User: The target is an endonuclease: MRELPKDFAEEIYIQDYIIKPKYDKVFDLSPAVAHKLIDAGVNTGTGRSSRWFQESLNGLNRGGKDYANIVVDGSVGSGTLNAYAKLQQVRGKVLACQMVIKIVDAKQANHYLSLTNLKEFTPGWISHRIGNVPISKCEDEK

The starting nanobody, numbered sequentially along its chain: DVQLQESGGGLVQAGGSLRLSCAASGSFFNYLVVGWWRQAPGKEREFVARIISFRVPDLADSVKGRFTISIDSAENTLALQMNRLKPEDTAVYYCFASRKTTYWGQGTQVTVSS

The predicted pose of the binder on its target:
């Protein structure tokens, strides 16, 4: 059975929040990390979500010993994807996935705390957006 | 490739309820979109319900308020709860899971008698 067309609103959602930011390419390496980035991107913008991903990769390379720092520009490209693949090689797929999700959750929580003009929404954001991709899902990626 | 198996179809009178289930050979978490389409005799297939990236479900207008879609992560099953069924809901219902390729189940017949 061939792929069925999606309605117009769904197609725009997939293009803007998944395909254009290349989170479908992250999905090839880790479905759990991709789901986390997609959700954070919908909520806070894909540029910010992608910068958190890139920051996590630079934070996990042991000062460049495991792989070189990448440019933190909010645009996932081959450099970002290669860095994550190298993290997977060094730490294994499960641990790489878990560490990145923990860091993105932490940066997302800090972002919500920094929004001084929107404090009334913070409890809702923390309760619904942080930890919403459980790190246990990384274990499906062995 | 994932293998999908629907169950829970059958004959029900108008106003009744059915719960469809879809079991998968691999985790639904590995797919961007999961959901249900249906096809009535002599008609084109039509969208019923979906979940994109495990976010809030999206349902077709014709079934909103009557149908609920959910994933049971512990049993790795996708469910469609169908309430207040109408004769126009009569169709073969297909489970699907999609990322780059869309995988379909073989379908389960739902027949709603007046």
């Amino acid at each position: 059975m061939r792929e069925l067309p999606k309605d117009f609103a769904e197609e725009i959602y997939i293009q803007d929040y998944i395909i254009k930011p290349k989170y479908d390419k992250v999905f090839d390496l880790s479905p759990a990390v991709a789901h986390k980035l997609i959700d954070a991107g919908v909520n806070t913008g894909t540029g910010r979500s992608s910068r958190w991903f890139q920051e996590s990769l630079n934070g996990l390379n042991r000062g460049g010993k495991d792989y070189a720092n990448i440019v933190v520009d909010g645009s996932v490209g081959s450099g970002t994807l290669n860095a994550y693949a190298k993290l997977q090689q060094v730490r294994g797929k499960v641990l790489a996935c878990q560490m990145v999700i923990k860091i993105v959750d932490a940066k997302q929580a800090n972002h919500y705390l920094s929004l001084t003009n929107l404090k009334e929404f913070t409890p809702g954001w923390i309760s619904h957006r942080i930890g919403n991709v459980p790190i246990s899902k990384c274990e499906d990626e062995k | 490739d994932v293998q999908l198996q629907e169950s829970g179809g059958g004959l029900v009178q108008a106003g009744g309820s059915l719960r469809l289930s879809c079991a998968a050979s691999g985790s639904f978490f590995n797919y961007l979109v999961v959901g249900w389409w249906r096809q009535a005799p002599g008609k084109e297939r039509e969208f019923v319900a979906r979940i994109i990236s495990f976010r809030v479900p999206d349902l077709a207008d014709s079934v909103k308020g009557r149908f609920t879609i959910s994933i049971d992560s512990a049993e790795n099953t996708l469910a469609l709860q169908m309430n207040r069924l109408k004769p126009e809901d009569t169709a073969v219902y297909y489970c699907f899971a999609s990322r780059k390729t869309t995988y379909w189940g073989q379908g389960t017949q739902v027949t709603v008698s007046s």

Model: All the structures and binding effects discussed here are computed, and none has been measured.

User: What does I52->L do in CDR2, where the binder's I52 rests against the target's Y13?

Model: It is expected to reduce affinity, so the starting design stays. L52 reaches the target's I18 as well as Y13, but the pose shifts and the binder's R55 loses its hold on the target's Y13, D39 and V42. Those losses may outweigh the added hydrophobic contact.

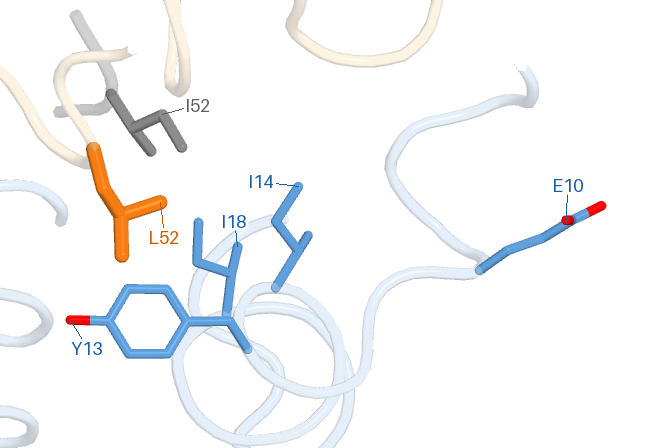
I52->L beside the target's E10, Y13, I14 and I18, with the old side chain gray, the new one orange and target residues blue. Throughout, dashed lines are the polar contacts of just the one model drawn; the text goes by what most predictions agree on, which may be fewer bonds.

User: What about Y31->T with S53->G? Y31 in CDR1 grazes the target's F27 and H35, while S53 in CDR2 hydrogen-bonds to H35 and touches I38.

Model: The predicted effect is strongly negative, and the pair is dropped. No reliable binding pose emerges. Glycine removes the hydroxyl and may loosen the loop, but the two substitutions cannot be judged separately.

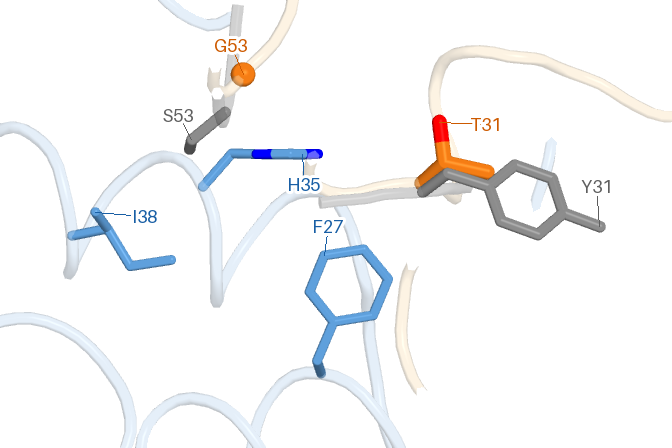
S53->G and Y31->T laid onto the earlier pose, near the target's F27, H35 and I38.

User: Suppose Y31->M and S53->T come with R99->N. In CDR3, R99 lies against the target's F27 and forms a salt bridge with D28.

Model: This mutant is far inferior by the score and is set aside. Its placement is also uncertain. Asparagine cannot form that salt bridge, which is one possible cost among three changes.

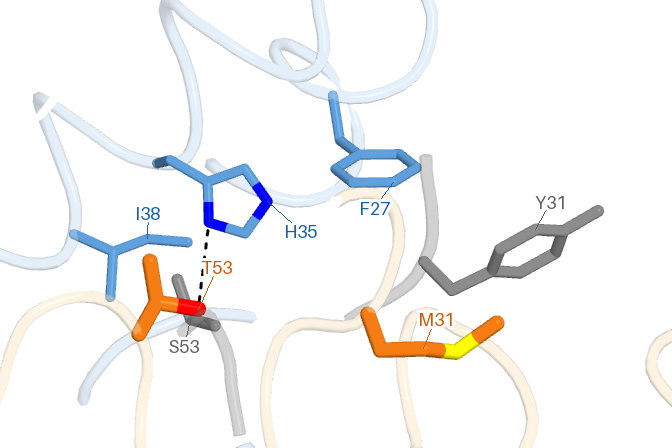
S53->T and Y31->M with the target's F27, H35 and I38.

User: How does L32->W fare together with I52->L? L32 in CDR1 contacts the target's I18 and F27, and I52 contacts Y13.

Model: The pair is expected to enhance affinity and becomes the best design so far. W32 spreads across the target's I14, I18, I19, D24 and F27, while L52 meets E10 and Y13. The binder's S53 gives up its hydrogen bond to H35 and settles against Y13. Since I52->L alone is unfavorable, tryptophan probably drives the gain, its broad ring covering a mostly hydrophobic helical surface that leucine only partly reaches.

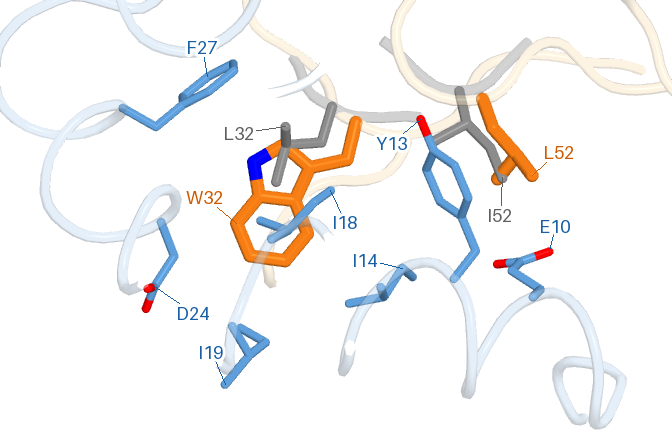
L32->W and I52->L among the target's E10, Y13, I14, I18, I19, D24 and F27.

User: Now take F29->L, V33->I and S53->E. In CDR1, F29 touches the target's A32, H35, V133 and K137, with a backbone hydrogen bond to H35, and V33 touches E10. S53 lies against Y13.

Model: A large drop in affinity is predicted, so none is kept. The pose moves, and L29 merely brushes the target's F27. I33 adds contacts with Y13 and I14, and E53 hydrogen-bonds to Y13 and touches H35. Losing the aromatic anchor at 29 is a plausible cause, though it is not isolated.

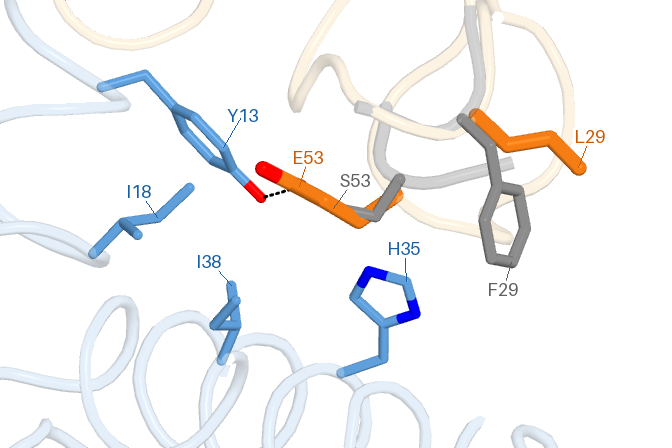
F29->L and S53->E near the target's Y13, I18, H35 and I38, with the old binder laid onto the new pose.

User: And S53->V alone, replacing the serine that leans on the target's Y13?

Model: By the score it is far inferior, and serine stays. V53 contacts the target's H35 instead, the binder shifts, and its V33 and R50 lose contact with the target's E10, although R50 picks up E11. The branched side chain may not fit these surroundings without displacing the binder.

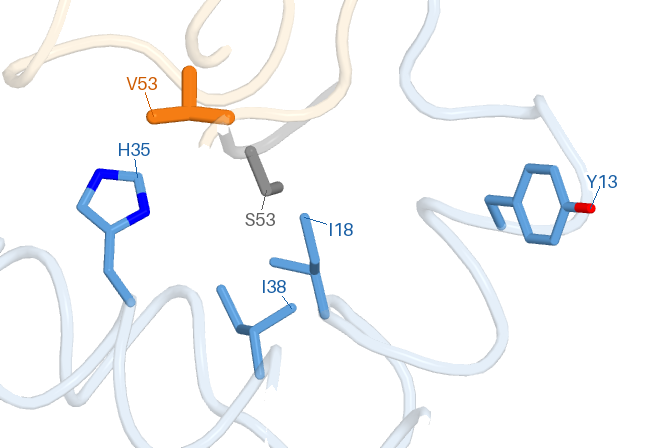
S53->V with the target's Y13, I18, H35 and I38.

User: What happens with R50->Y and S53->Y? R50 in CDR2 forms salt bridges with the target's D7 and E10, and S53 still touches Y13.

Model: Affinity is expected to fall sharply, so both are discarded. The prediction settles on no dependable pose. Removing a positive charge from an acidic patch could hurt, as could crowding position 53 with a ring.

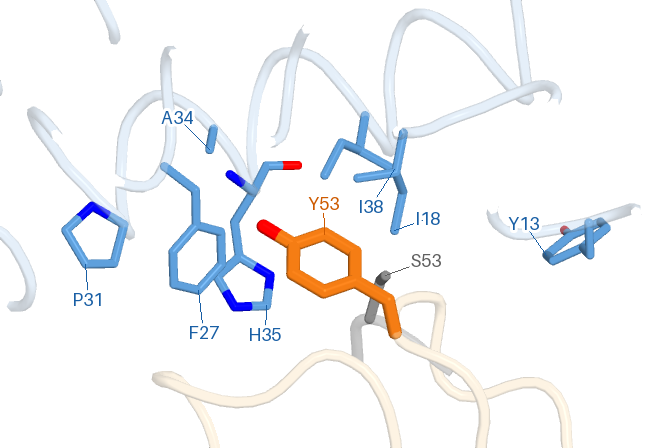
S53->Y amid the target's Y13, I18, F27, P31, A34, H35 and I38.

User: S98 in CDR3 has no consistent contact with the target. What does S98->K do?

Model: Its predicted effect is positive, making this the best design so far. K98 forms salt bridges with the target's E10 and E11 and lies against I14. Lysine probably helps because it is long enough to bring a complementary charge to acids that serine cannot reach.

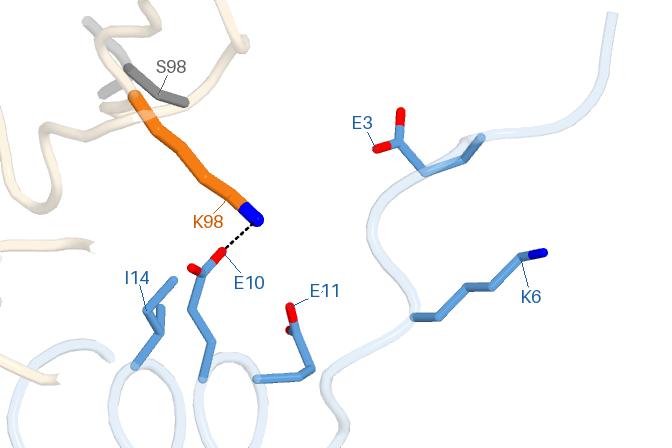
S98->K with the target's E3, K6, E10, E11 and I14.

User: How about F29->Y with V33->M? F29 now contacts the target's A32, H35 and K137, and V33 contacts E10.

Model: The mutant is inferior by the score and is not retained. Y29 keeps the backbone hydrogen bond to the target's H35 and the K137 contact, but no longer rests against A32 or H35. M33 adds I14, while the binder's K100 loses its salt bridge to D28. The extra hydroxyl may seat the ring less well, though methionine could also be responsible.

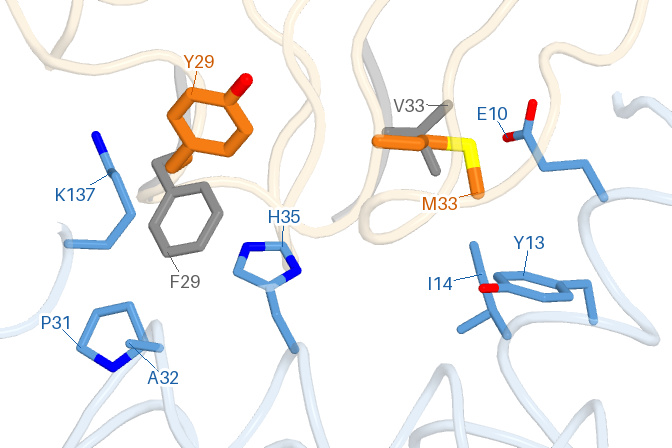
F29->Y and V33->M near the target's E10, Y13, I14, P31, A32, H35 and K137.

User: Consider V33->M, S53->V and V56->P. V33 touches the target's E10, S53 now hydrogen-bonds to Y13, and V56 in CDR2 makes no lasting contact.

Model: Together they are expected to reduce affinity greatly, so the best design so far stands. M33 still meets the target's E10, and P56 stays out of contact. V53 touches H35 and I38 and makes a backbone hydrogen bond to Y13. The binder's K98 loses its salt bridge to E10, which may contribute, but no single substitution can be blamed.

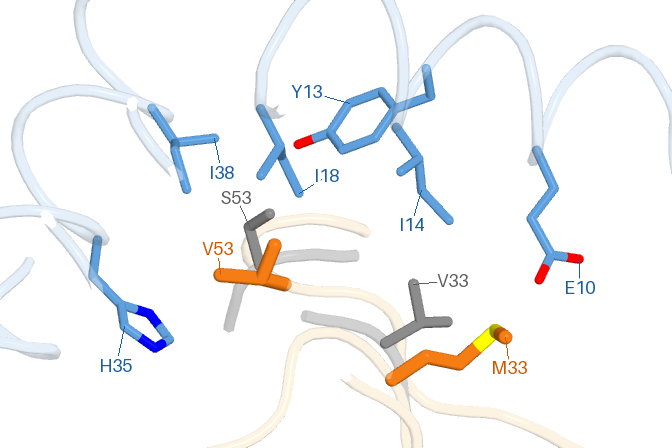
S53->V and V33->M with the target's E10, Y13, I14, I18, H35 and I38.

User: What of D58->K, at a CDR2 position with no regular target contact?

Model: The predicted effect is negative, and aspartate stays. K58 does form a salt bridge with the target's D7, but the binder's R50 no longer lies against E10, nor K98 against I14. One possibility is that lysine disturbs the nearby R50, which already pairs with D7.

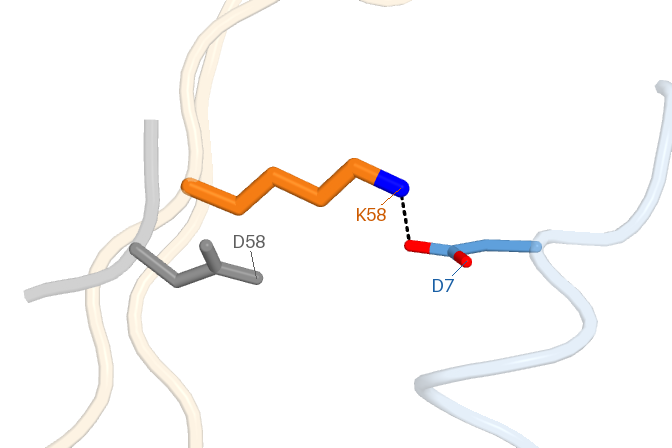
D58->K beside the target's D7.

User: R55 in CDR2 has a salt bridge with the target's D39, touches V42 and sits near the like-charged R129. What does R55->M do?

Model: Predicted affinity is essentially unchanged, and arginine is kept. M55 simply rests against the target's D39. Losing an attraction and a repulsion together may roughly cancel.

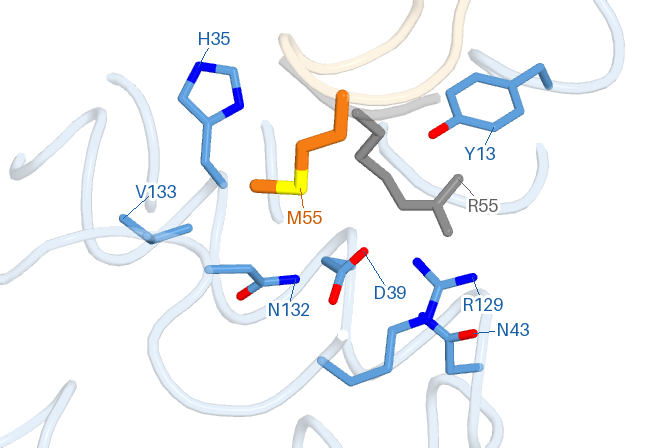
R55->M among the target's Y13, H35, D39, N43, R129, N132 and V133.

User: What about Y31->L, S53->V and F54->A? Y31 skims the target's F27 and H35, S53 hydrogen-bonds to Y13, and F54 in CDR2 only brushes H35.

Model: This mutant is superior by the score and becomes the best design so far. V53 contacts the target's H35 and I38, with a backbone hydrogen bond to Y13, and A54 meets I38 and D39. L31 has no stable contact, but the binder's N30 now touches P31. Valine at 53 fares badly in the mutants that retain Y31 and F54, so trimming those rings may let the loop accommodate it. The credit belongs to the combination.

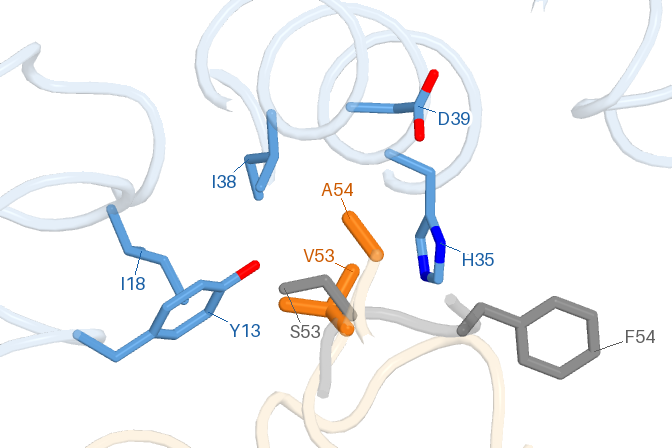
S53->V and F54->A with the target's Y13, I18, H35, I38 and D39.

User: How do N30->D, L52->A and K98->E fare? N30 in CDR1 touches the target's P31, L52 touches E10 and Y13, and K98 pairs with E10.

Model: They are expected to reduce affinity and are left out. D30 still meets the target's P31, A52 keeps only Y13, and E98 puts a negative charge beside E10. That repulsion is a likely contributor, consistent with the benefit of lysine here, though the smaller side chain at 52 may also cost something.

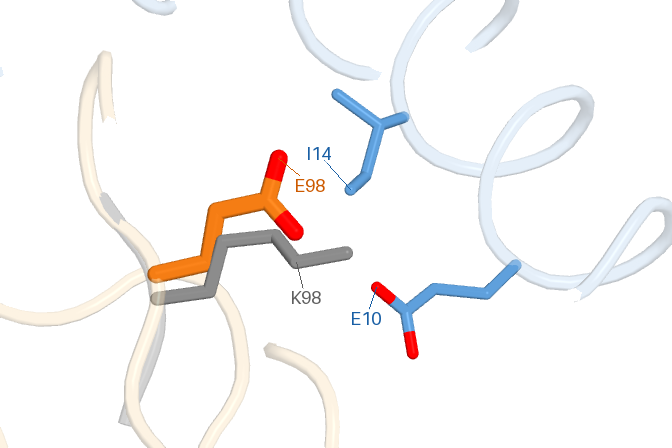
K98->E beside the target's E10 and I14.

User: And R55->M with D58->K? R55 now just rests against the target's Y13, and D58 has no steady partner.

Model: The predicted effect is strongly negative, so neither is adopted. M55 keeps the contact with the target's Y13, and K58 again pairs with D7. The earlier single substitutions point toward K58 as the liability, but the contacts do not explain so large a loss.

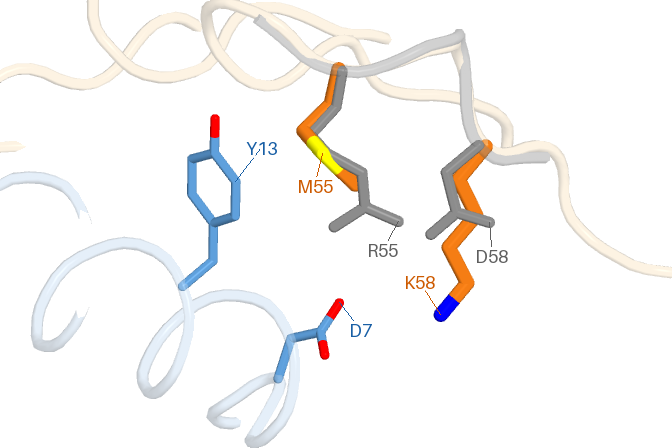
R55->M and D58->K with the target's D7 and Y13.

User: What if R55->M comes with V56->P? R55 touches the target's Y13, and V56 has no persistent contact.

Model: The score is about level, and the best design so far remains. M55 lies against the target's Y13, P56 makes no steady contact, and the binder's K100 loses its salt bridge to D28. Positions 55 and 56 appear fairly tolerant.

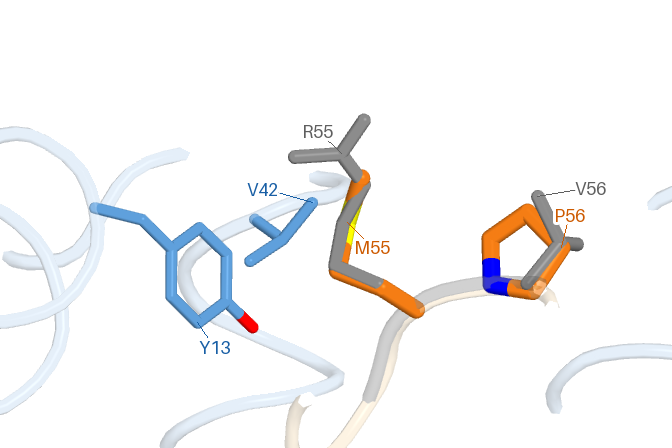
R55->M and V56->P near the target's Y13 and V42.

User: Which design is best overall?

Model: It carries Y31->L, L32->W, I52->L, S53->V, F54->A and S98->K. It is far superior to the start by the score, and its interface is predicted with confidence.

Its sequence is: DVQLQESGGGLVQAGGSLRLSCAASGSFFNLWVVGWWRQAPGKEREFVARILVARVPDLADSVKGRFTISIDSAENTLALQMNRLKPEDTAVYYCFAKRKTTYWGQGTQVTVSS

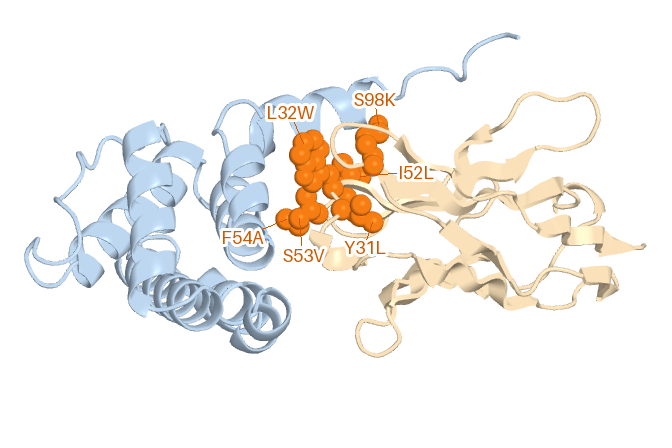
The final complex, with the target pale blue, the binder pale orange and the side chains that differ from the start as orange spheres.

User: What does this target want from a binder?

Model: The predictions favor hydrophobic contact with its helices, supported by positive charges facing its acids. In CDR1, that means a broad aromatic, W32, over the target's I14, I18, I19 and F27, and phenylalanine at 29 against P31, A32, H35 and K137. In CDR2, they favor L52 against the target's Y13, alongside W32, and compact V53 and A54 near I38, together with L31. The binder's R50 pairs with the target's D7 and E10, K98 with E10, and R99 and K100 with D28.

They disfavor lysine at 58, despite its salt bridge, and valine at 53 while Y31 and F54 remain. Mutants that replace F29, put a bulky or acidic residue at 53, or remove the positive charge at 50, 98 or 99 also do worse, although each includes other substitutions.